# Reading a nanobody interface, mutant by mutant

A tryptophan in a target loop, with its broad aromatic ring, was the most distinctive residue of this site. Nearby lay a second tryptophan, neighbouring acidic residues on a strand, and loops bearing serine and asparagine. The target was a MAM domain-containing protein from Onchocercidae, possibly just one domain of it, and the binder was a 116-residue nanobody.

Target sequence: MEEEKYEERRATLSFSYWRSNNISKLDVCIAQQNAFICTYTAPDIVGNELRWIKQKITLSNNLLTPFKIVFRARNIHTPSDIVAVDEIEYSNYPPKAFSSSVCFI

Starting nanobody: QVQLQESGGGLVQPGGSLRLSCAASGDISSIAALGWYRQSPGKQRELVATILGPDHAVHVYSVKGRFTISRENAKNAWYLQMNSLKPEDTGVYYCHALTDDGRDSWGQGTQVTVSS

Computed backbone of the complex, before any changes:
């Protein structure tokens, strides 16, 4: 059985997010067999702009093995530290062993 | 500063319904997010439902489909309609507001008890 890492794979991930402050962070990460790599971190809020932000990112050019997309909130210290994600849409080239997951905080 | 007062808690049987109300006063024009939290016995206060921005409602997974947050701007109030109540929904429910300067305001809490 041939290794799938010779095939170029791309994934486009679209989502909206809302963050209550700049201390709490949002990452988008790829979890694979023995690897966990974060490829996107939401930038700091500028001014008093607490609003929903739409984002579209390209995940790795070469995702040849089964993987999970992870939305990770960091530095959630109080109950009112909010990182919210919604409107998640995923598309890719090949139909093999793909998965996605949604997490709300 | 924003002052918040909850009402509508009580004792209800499993499968029953309650409607919680939160009345807001003070500097209400600065509210950027509002919602409901709960604290169950032996647990930390946790989010139940929130409206982020003017009308984007978010419910945690455990209450989705059973609870609905809503807002009535004319009365400076928001509500939590709780249907199909379960014993694990028992706790003190707090209304919450986050103002655009990052400050939190909390009500004093209202007890919800779901027991047969």

All structures and binding outcomes here were predicted by computer, and none was measured. Numbering runs sequentially along each chain, without an antibody numbering scheme. Mutations always belong to the binder, whose binding loops are CDR1, CDR2 and CDR3. Each mutant was made from the running best and compared with it.

## 1. L52F and D100V

The binder's Leu52, in CDR2, lay against target Trp18, Trp52 and Ile82, and its backbone hydrogen-bonded to Trp52. Asp100, in CDR3, only grazed target Asn48 and Leu50. With L52F and D100V, predicted binding was much weaker. The model could not place the mutant reliably. A rigid phenyl ring may have crowded the tryptophans, though D100V could have contributed.

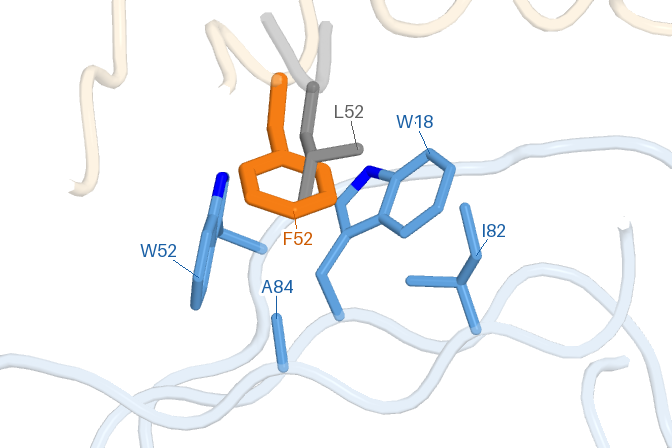
L52F beside target Trp18, Trp52, Ile82 and Ala84, with the old side chain gray, the new one orange and target residues blue. Throughout, dashed lines are the polar contacts of just the one model drawn; the text counts only contacts that most of the models share.

## 2. A33M and L98F

A33M enlarged a CDR1 alanine touching target Trp18, while L98F replaced a CDR3 leucine touching Trp18 and Ser20. The predicted effect was strongly negative. Met33 additionally reached target Ile82, and Phe98 exchanged Trp18 for Ser80. The extra bulk may have fitted poorly, but the contacts did not establish a cause.

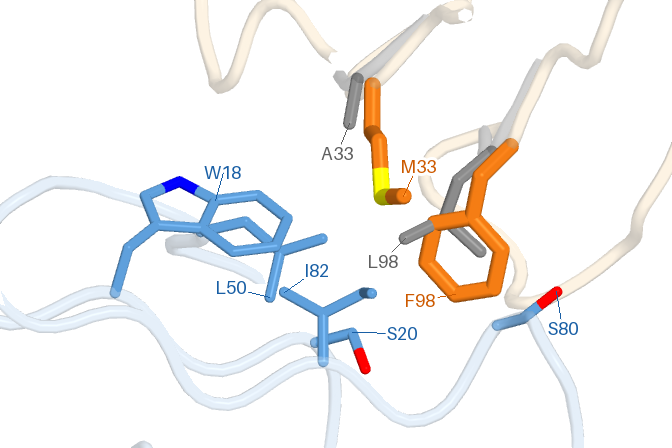
L98F and A33M with target Trp18, Ser20, Leu50, Ser80 and Ile82.

## 3. V58F and D100S

Val58, in CDR2, rested on target Trp52, and Asp100 brushed Asn48 and Leu50. The mutant carrying V58F and D100S was expected to be a stronger binder and became the running best. Phe58 spanned target Trp52, Ala84 and Asp86, while Ser100 stayed peripheral. The binder's His56 lost its hydrogen bond to Asp86. Broader aromatic coverage plausibly helped, as might removing a negative charge near an acidic target.

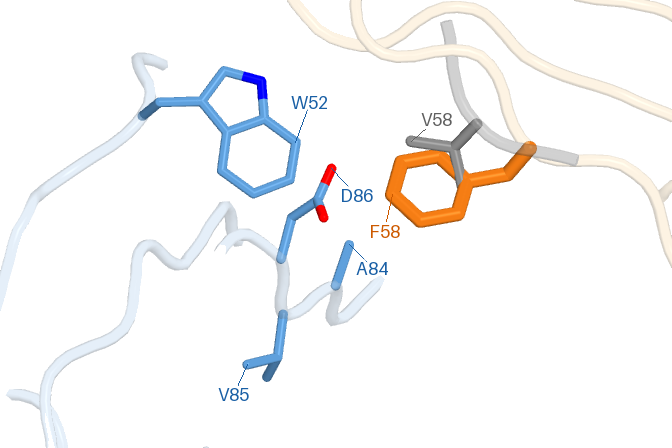
V58F with target Trp52, Ala84, Val85 and Asp86.

## 4. T50A, L98I, T99Y and S100T

The binder's Thr50 had no lasting contact, whereas Leu98 touched target Trp18, Ser20 and Leu50. Thr99 skimmed target Leu50, and Ser100 skimmed Asn48 and Leu50. Together, T50A, L98I, T99Y and S100T made predicted binding far weaker.

The nanobody shifted: Ile98 met target Ser80 and Ile82, the other new residues made no stable contact, and Phe58 left Trp52 and Ala84. Fresh contacts at target Pro79 and Asp86 apparently could not compensate.

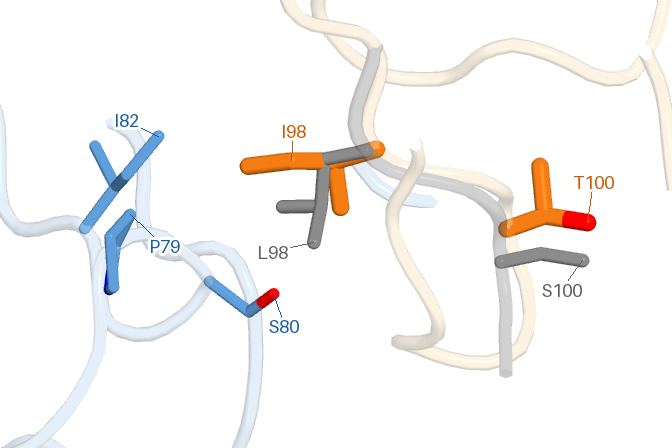
L98I and S100T near target Pro79, Ser80 and Ile82, with the old binder laid onto the new pose.

## 5. L52M and D101S

L52M changed the leucine among target Trp18, Trp52 and Ile82, and D101S changed a CDR3 aspartate at the fringe of Asn48. This mutant was expected to be a much weaker binder. Met52 kept both tryptophans and the backbone hydrogen bond but traded Ile82 for Ala84, while Ser101 made no lasting contact. The binder's Phe58 lost its hold on Trp52, Ala84 and Asp86, suggesting that the longer methionine disturbed its neighbour.

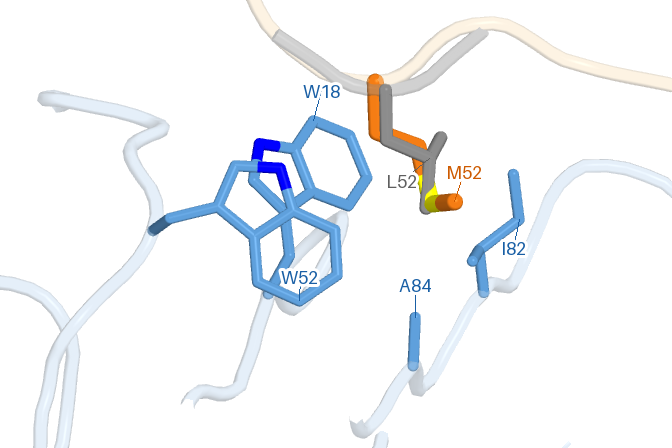
L52M with target Trp18, Trp52, Ile82 and Ala84.

## 6. A32M and S100Q

Ala32, in CDR1, sat against target Leu50, and Ser100 lightly touched Asn48 and Leu50. A32M and S100Q had a large negative predicted effect. Met32 still met Leu50, and Gln100 only brushed Asn48. Elsewhere, the binder's Tyr37 lost target Pro79, which its Trp106 now touched, and Leu98 moved from Ser20 to Ser80. The longer side chains may have unsettled the fit.

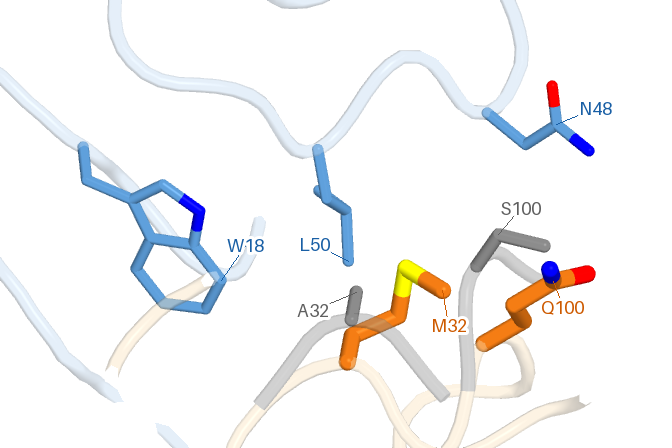
A32M and S100Q with target Trp18, Asn48 and Leu50.

## 7. L52K and S100Y

L52K put a charge where leucine met target Trp18, Trp52 and Ile82, and S100Y put a ring where serine grazed Asn48 and Leu50. Predicted binding was far weaker, and no dependable binding orientation emerged. Burying lysine among nonpolar groups is costly, making L52K the likelier cause.

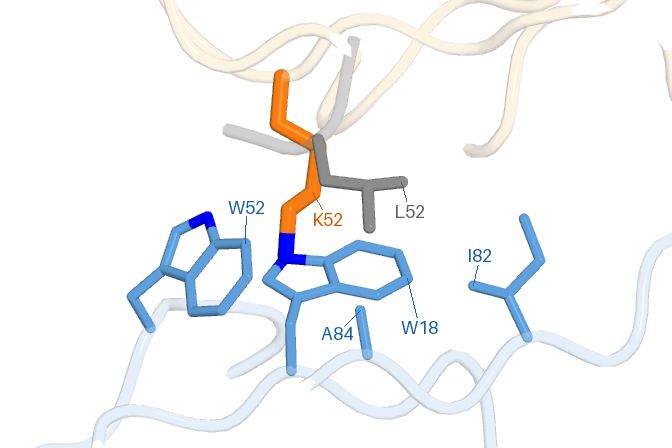
L52K with target Trp18, Trp52, Ile82 and Ala84, the mutant laid onto the earlier design's pose.

## 8. H56R and D104E

His56, in CDR2, hydrogen-bonded to target Trp52 and lay against both it and Asp86. Asp104, in CDR3, hydrogen-bonded to target Ser80. With H56R and D104E, predicted binding was stronger, and this mutant became the running best.

Arg56 stayed against Trp52 and formed salt bridges with target Asp86 and Glu87, while Glu104 preserved the Ser80 bond. Charge pairing probably outweighed the losses, which included Phe58's contacts with Ala84 and Asp86 and framework Tyr37's hydrogen bond to the Pro79 backbone.

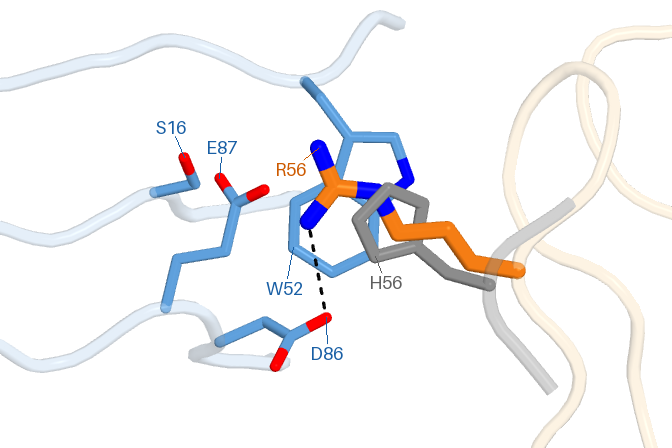
H56R with target Ser16, Trp52, Asp86 and Glu87.

## 9. L52V, F58I, G102D and E104Y

Leu52 touched target Trp18, Trp52 and Ile82, and Phe58 touched Trp52. In CDR3, Gly102 skimmed target Leu50 and Glu104 bonded to Ser80. The predicted effect of L52V, F58I, G102D and E104Y was strongly negative.

The binder settled differently. Val52 exchanged Ile82 for Ala84, Ile58 scarcely reached Trp52, and Tyr104 lay against Pro79 and Ser80 without the hydrogen bond. Asp102 bonded to target Asn21 but approached Asp81, a like charge. Looser packing and repulsion could both have mattered.

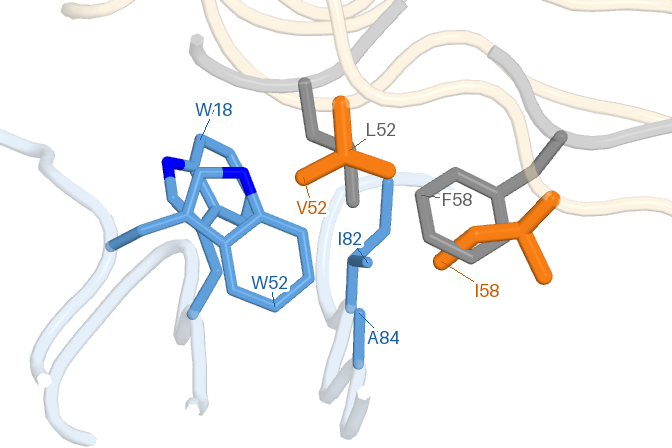
L52V and F58I with target Trp18, Trp52, Ile82 and Ala84.

## 10. G53V, R56M, F58M and S100L

G53V altered a CDR2 glycine grazing both target tryptophans. R56M and F58M replaced residues resting on Trp52, the arginine also pairing with Asp86 and Glu87. S100L changed a serine skimming target Asn48, Glu49 and Leu50. The mutant was expected to be a far weaker binder, and its placement was uncertain. Methionine cannot form salt bridges, one plausible cause among several.

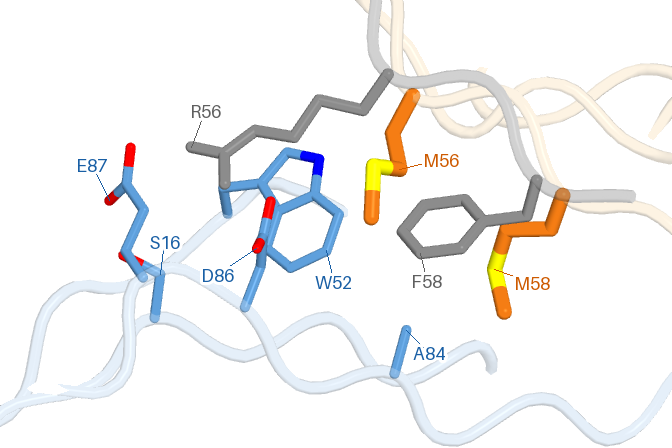
R56M and F58M with target Ser16, Trp52, Ala84, Asp86 and Glu87.

## 11. F58I and S100Y

Phe58 lay on target Trp52, and Ser100 bordered Asn48, Glu49 and Leu50. After F58I and S100Y, predicted binding was weaker. Ile58 still touched Trp52, Tyr100 remained marginal, and the binder's Arg45 and Arg56 gained packing against Pro79 and Asp86, respectively. The contacts offered little explanation, although a flat ring may suit tryptophan better than a branched chain does.

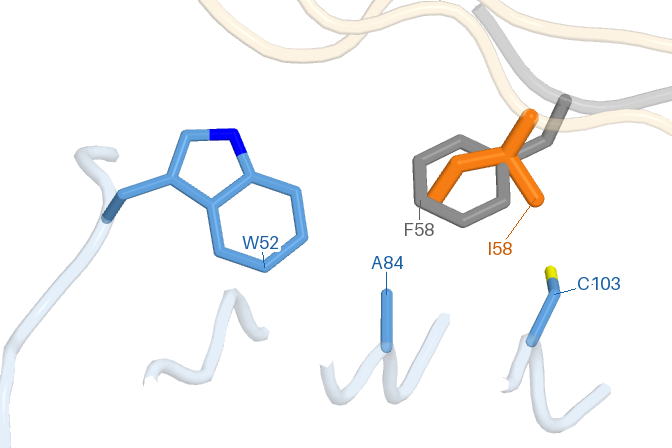
F58I with target Trp52, Ala84 and Cys103.

## 12. L52G and R56D

L52G removed the side chain among target Trp18, Trp52 and Ile82, while R56D reversed the charge that lay beside Trp52 and paired with Asp86 and Glu87. The predicted effect was severely negative. No trustworthy complex was obtained. An emptied hydrophobic space and an acid facing other acids were both likely liabilities.

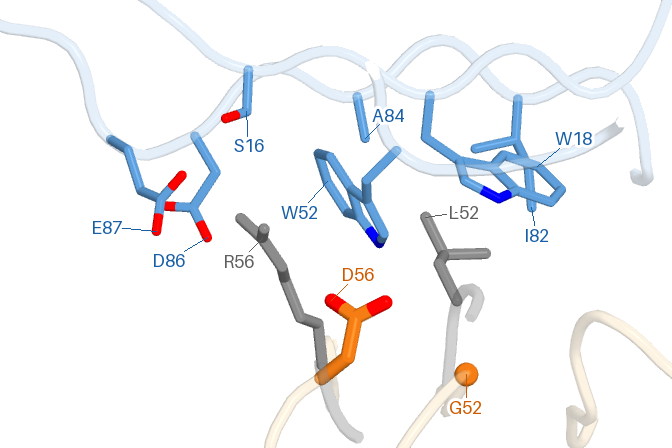
R56D and L52G with target Trp18, Trp52, Ile82, Asp86 and Glu87, the mutant laid onto the earlier design's pose.

## 13. R56L and S100N

Arg56 touched target Trp52 and paired with Asp86 and Glu87, while Ser100 brushed Asn48, Glu49 and Leu50. R56L with S100N left predicted binding much weaker. Leu56 kept the tryptophan contact and Asn100 settled against Asn48, but the salt bridges disappeared. Nonpolar contact alone seemed insufficient at position 56.

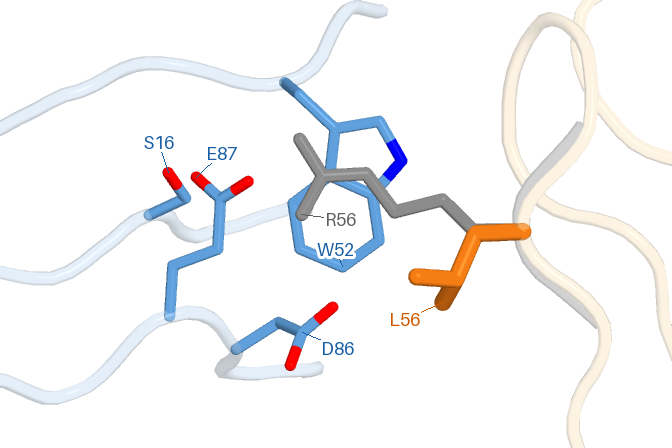
R56L with target Ser16, Trp52, Asp86 and Glu87.

## 14. G53D and G102R

Gly53 lightly touched target Trp18 and Trp52, and Gly102 lightly touched Leu50. G53D and G102R gave a mutant expected to be a weaker binder. Arg102 hydrogen-bonded to the backbone of target Gly47 and leaned on Leu50, while Asp53 stayed marginal. However, the binder's Leu52 lost its backbone bond to Trp52, and Leu98 lost Trp18. Replacing flexible Gly53 may have strained CDR2.

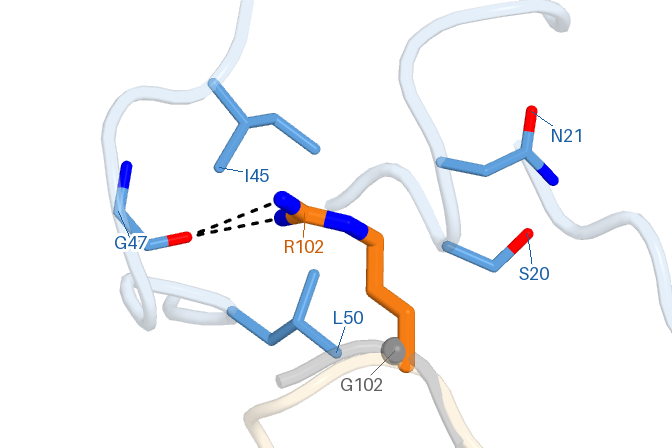
G102R with target Ser20, Asn21, Ile45, Gly47 and Leu50.

## 15. R56Q, F58W, S100K and D101K

Arg56 and Phe58 both met target Trp52, with Arg56 also pairing with Asp86 and Glu87. Ser100 skimmed Asn48, Glu49 and Leu50, and Asp101 skimmed Asn48. For R56Q, F58W, S100K and D101K, the predicted effect was large and negative.

Gln56 retained Trp52 without the salt bridges, and neither Trp58 nor Lys101 held a contact. Lys100 touched Glu49 and made a backbone hydrogen bond with Leu50, apparently too little to offset the CDR2 losses.

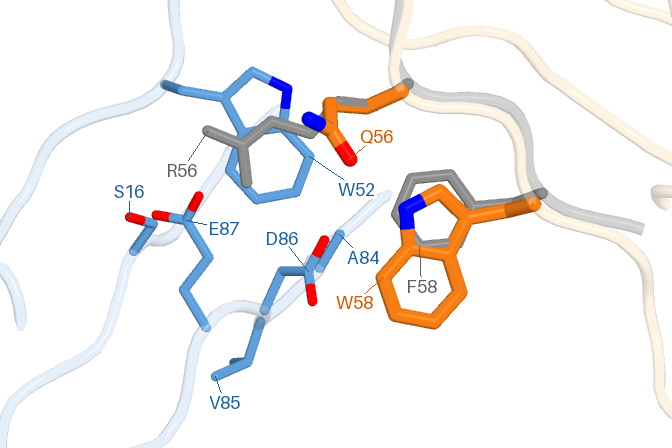
R56Q and F58W with target Trp52, Ala84, Asp86 and Glu87.

## 16. I31F, L98H, D101R and G102K

Ile31, in CDR1, had no lasting contact, while Leu98 touched target Trp18, Ser20 and Leu50. Asp101 grazed target Asn48, and Gly102 grazed Leu50. With I31F, L98H, D101R and G102K, predicted binding was stronger, making this mutant the running best.

His98 met target Ser20 and Ser80 and hydrogen-bonded to the Ser80 backbone. Arg101 lay along Ile45, Asn48 and Leu50, bonded to the Gly47 backbone, and made a backbone-to-backbone bond with Asn48. Phe31 made no stable contact, and Lys102 only brushed Asn48. The binder's Arg45 and His96 gained Pro79 and Ser80, respectively. The new hydrogen bonds plausibly helped, though no mutation was tested alone.

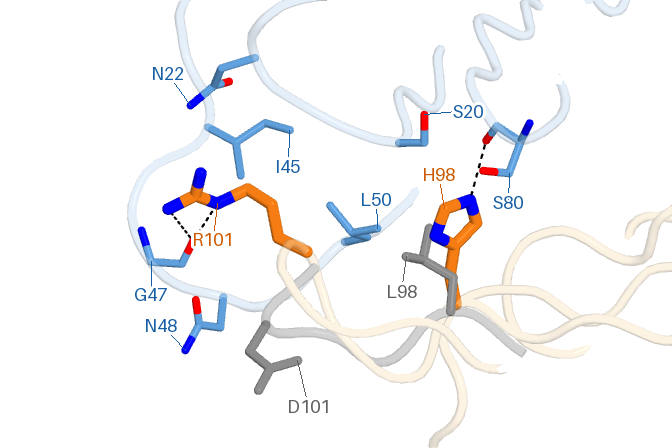
L98H and D101R with target Ser20, Ile45, Gly47, Asn48, Leu50 and Ser80.

## What the predictions favored

Mutant 16 was the overall best, carrying I31F, H56R, V58F, L98H, D100S, D101R, G102K and D104E. Its interface was modelled with confidence, and it was expected to be a much stronger binder than the start.

Final nanobody: QVQLQESGGGLVQPGGSLRLSCAASGDISSFAALGWYRQSPGKQRELVATILGPDRAFHVYSVKGRFTISRENAKNAWYLQMNSLKPEDTGVYYCHAHTSRKRESWGQGTQVTVSS

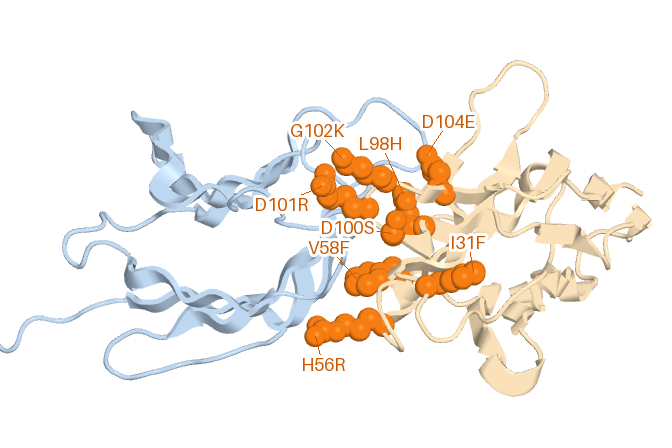
The final complex, with the target pale blue, the binder pale orange and side chains that differ from the start as orange spheres.

Because mutations always came in groups, preferences at single positions remained inferences. In CDR2, the predictions favored Leu52 among target Trp18, Trp52 and Ile82, Phe58 against Trp52, and Arg56 reaching Asp86 and Glu87. In CDR3, they favored side chains able to hydrogen-bond with the target's loops: His98 and Glu104 at Ser80, and Arg101 along the stretch from Ile45 to Leu50. Small alanines at binder positions 32 and 33 met target Leu50 and Trp18, while framework Tyr37 and Arg45 covered Pro79.

The predictions argued against replacing the binder's Leu52 or Gly53, giving up the positive charge of Arg56, or enlarging Ala32, Ala33 or Ser100. Overall, they favored snug nonpolar packing at the tryptophans, a positive charge at the acidic strand, and hydrogen bonds to the surrounding loops.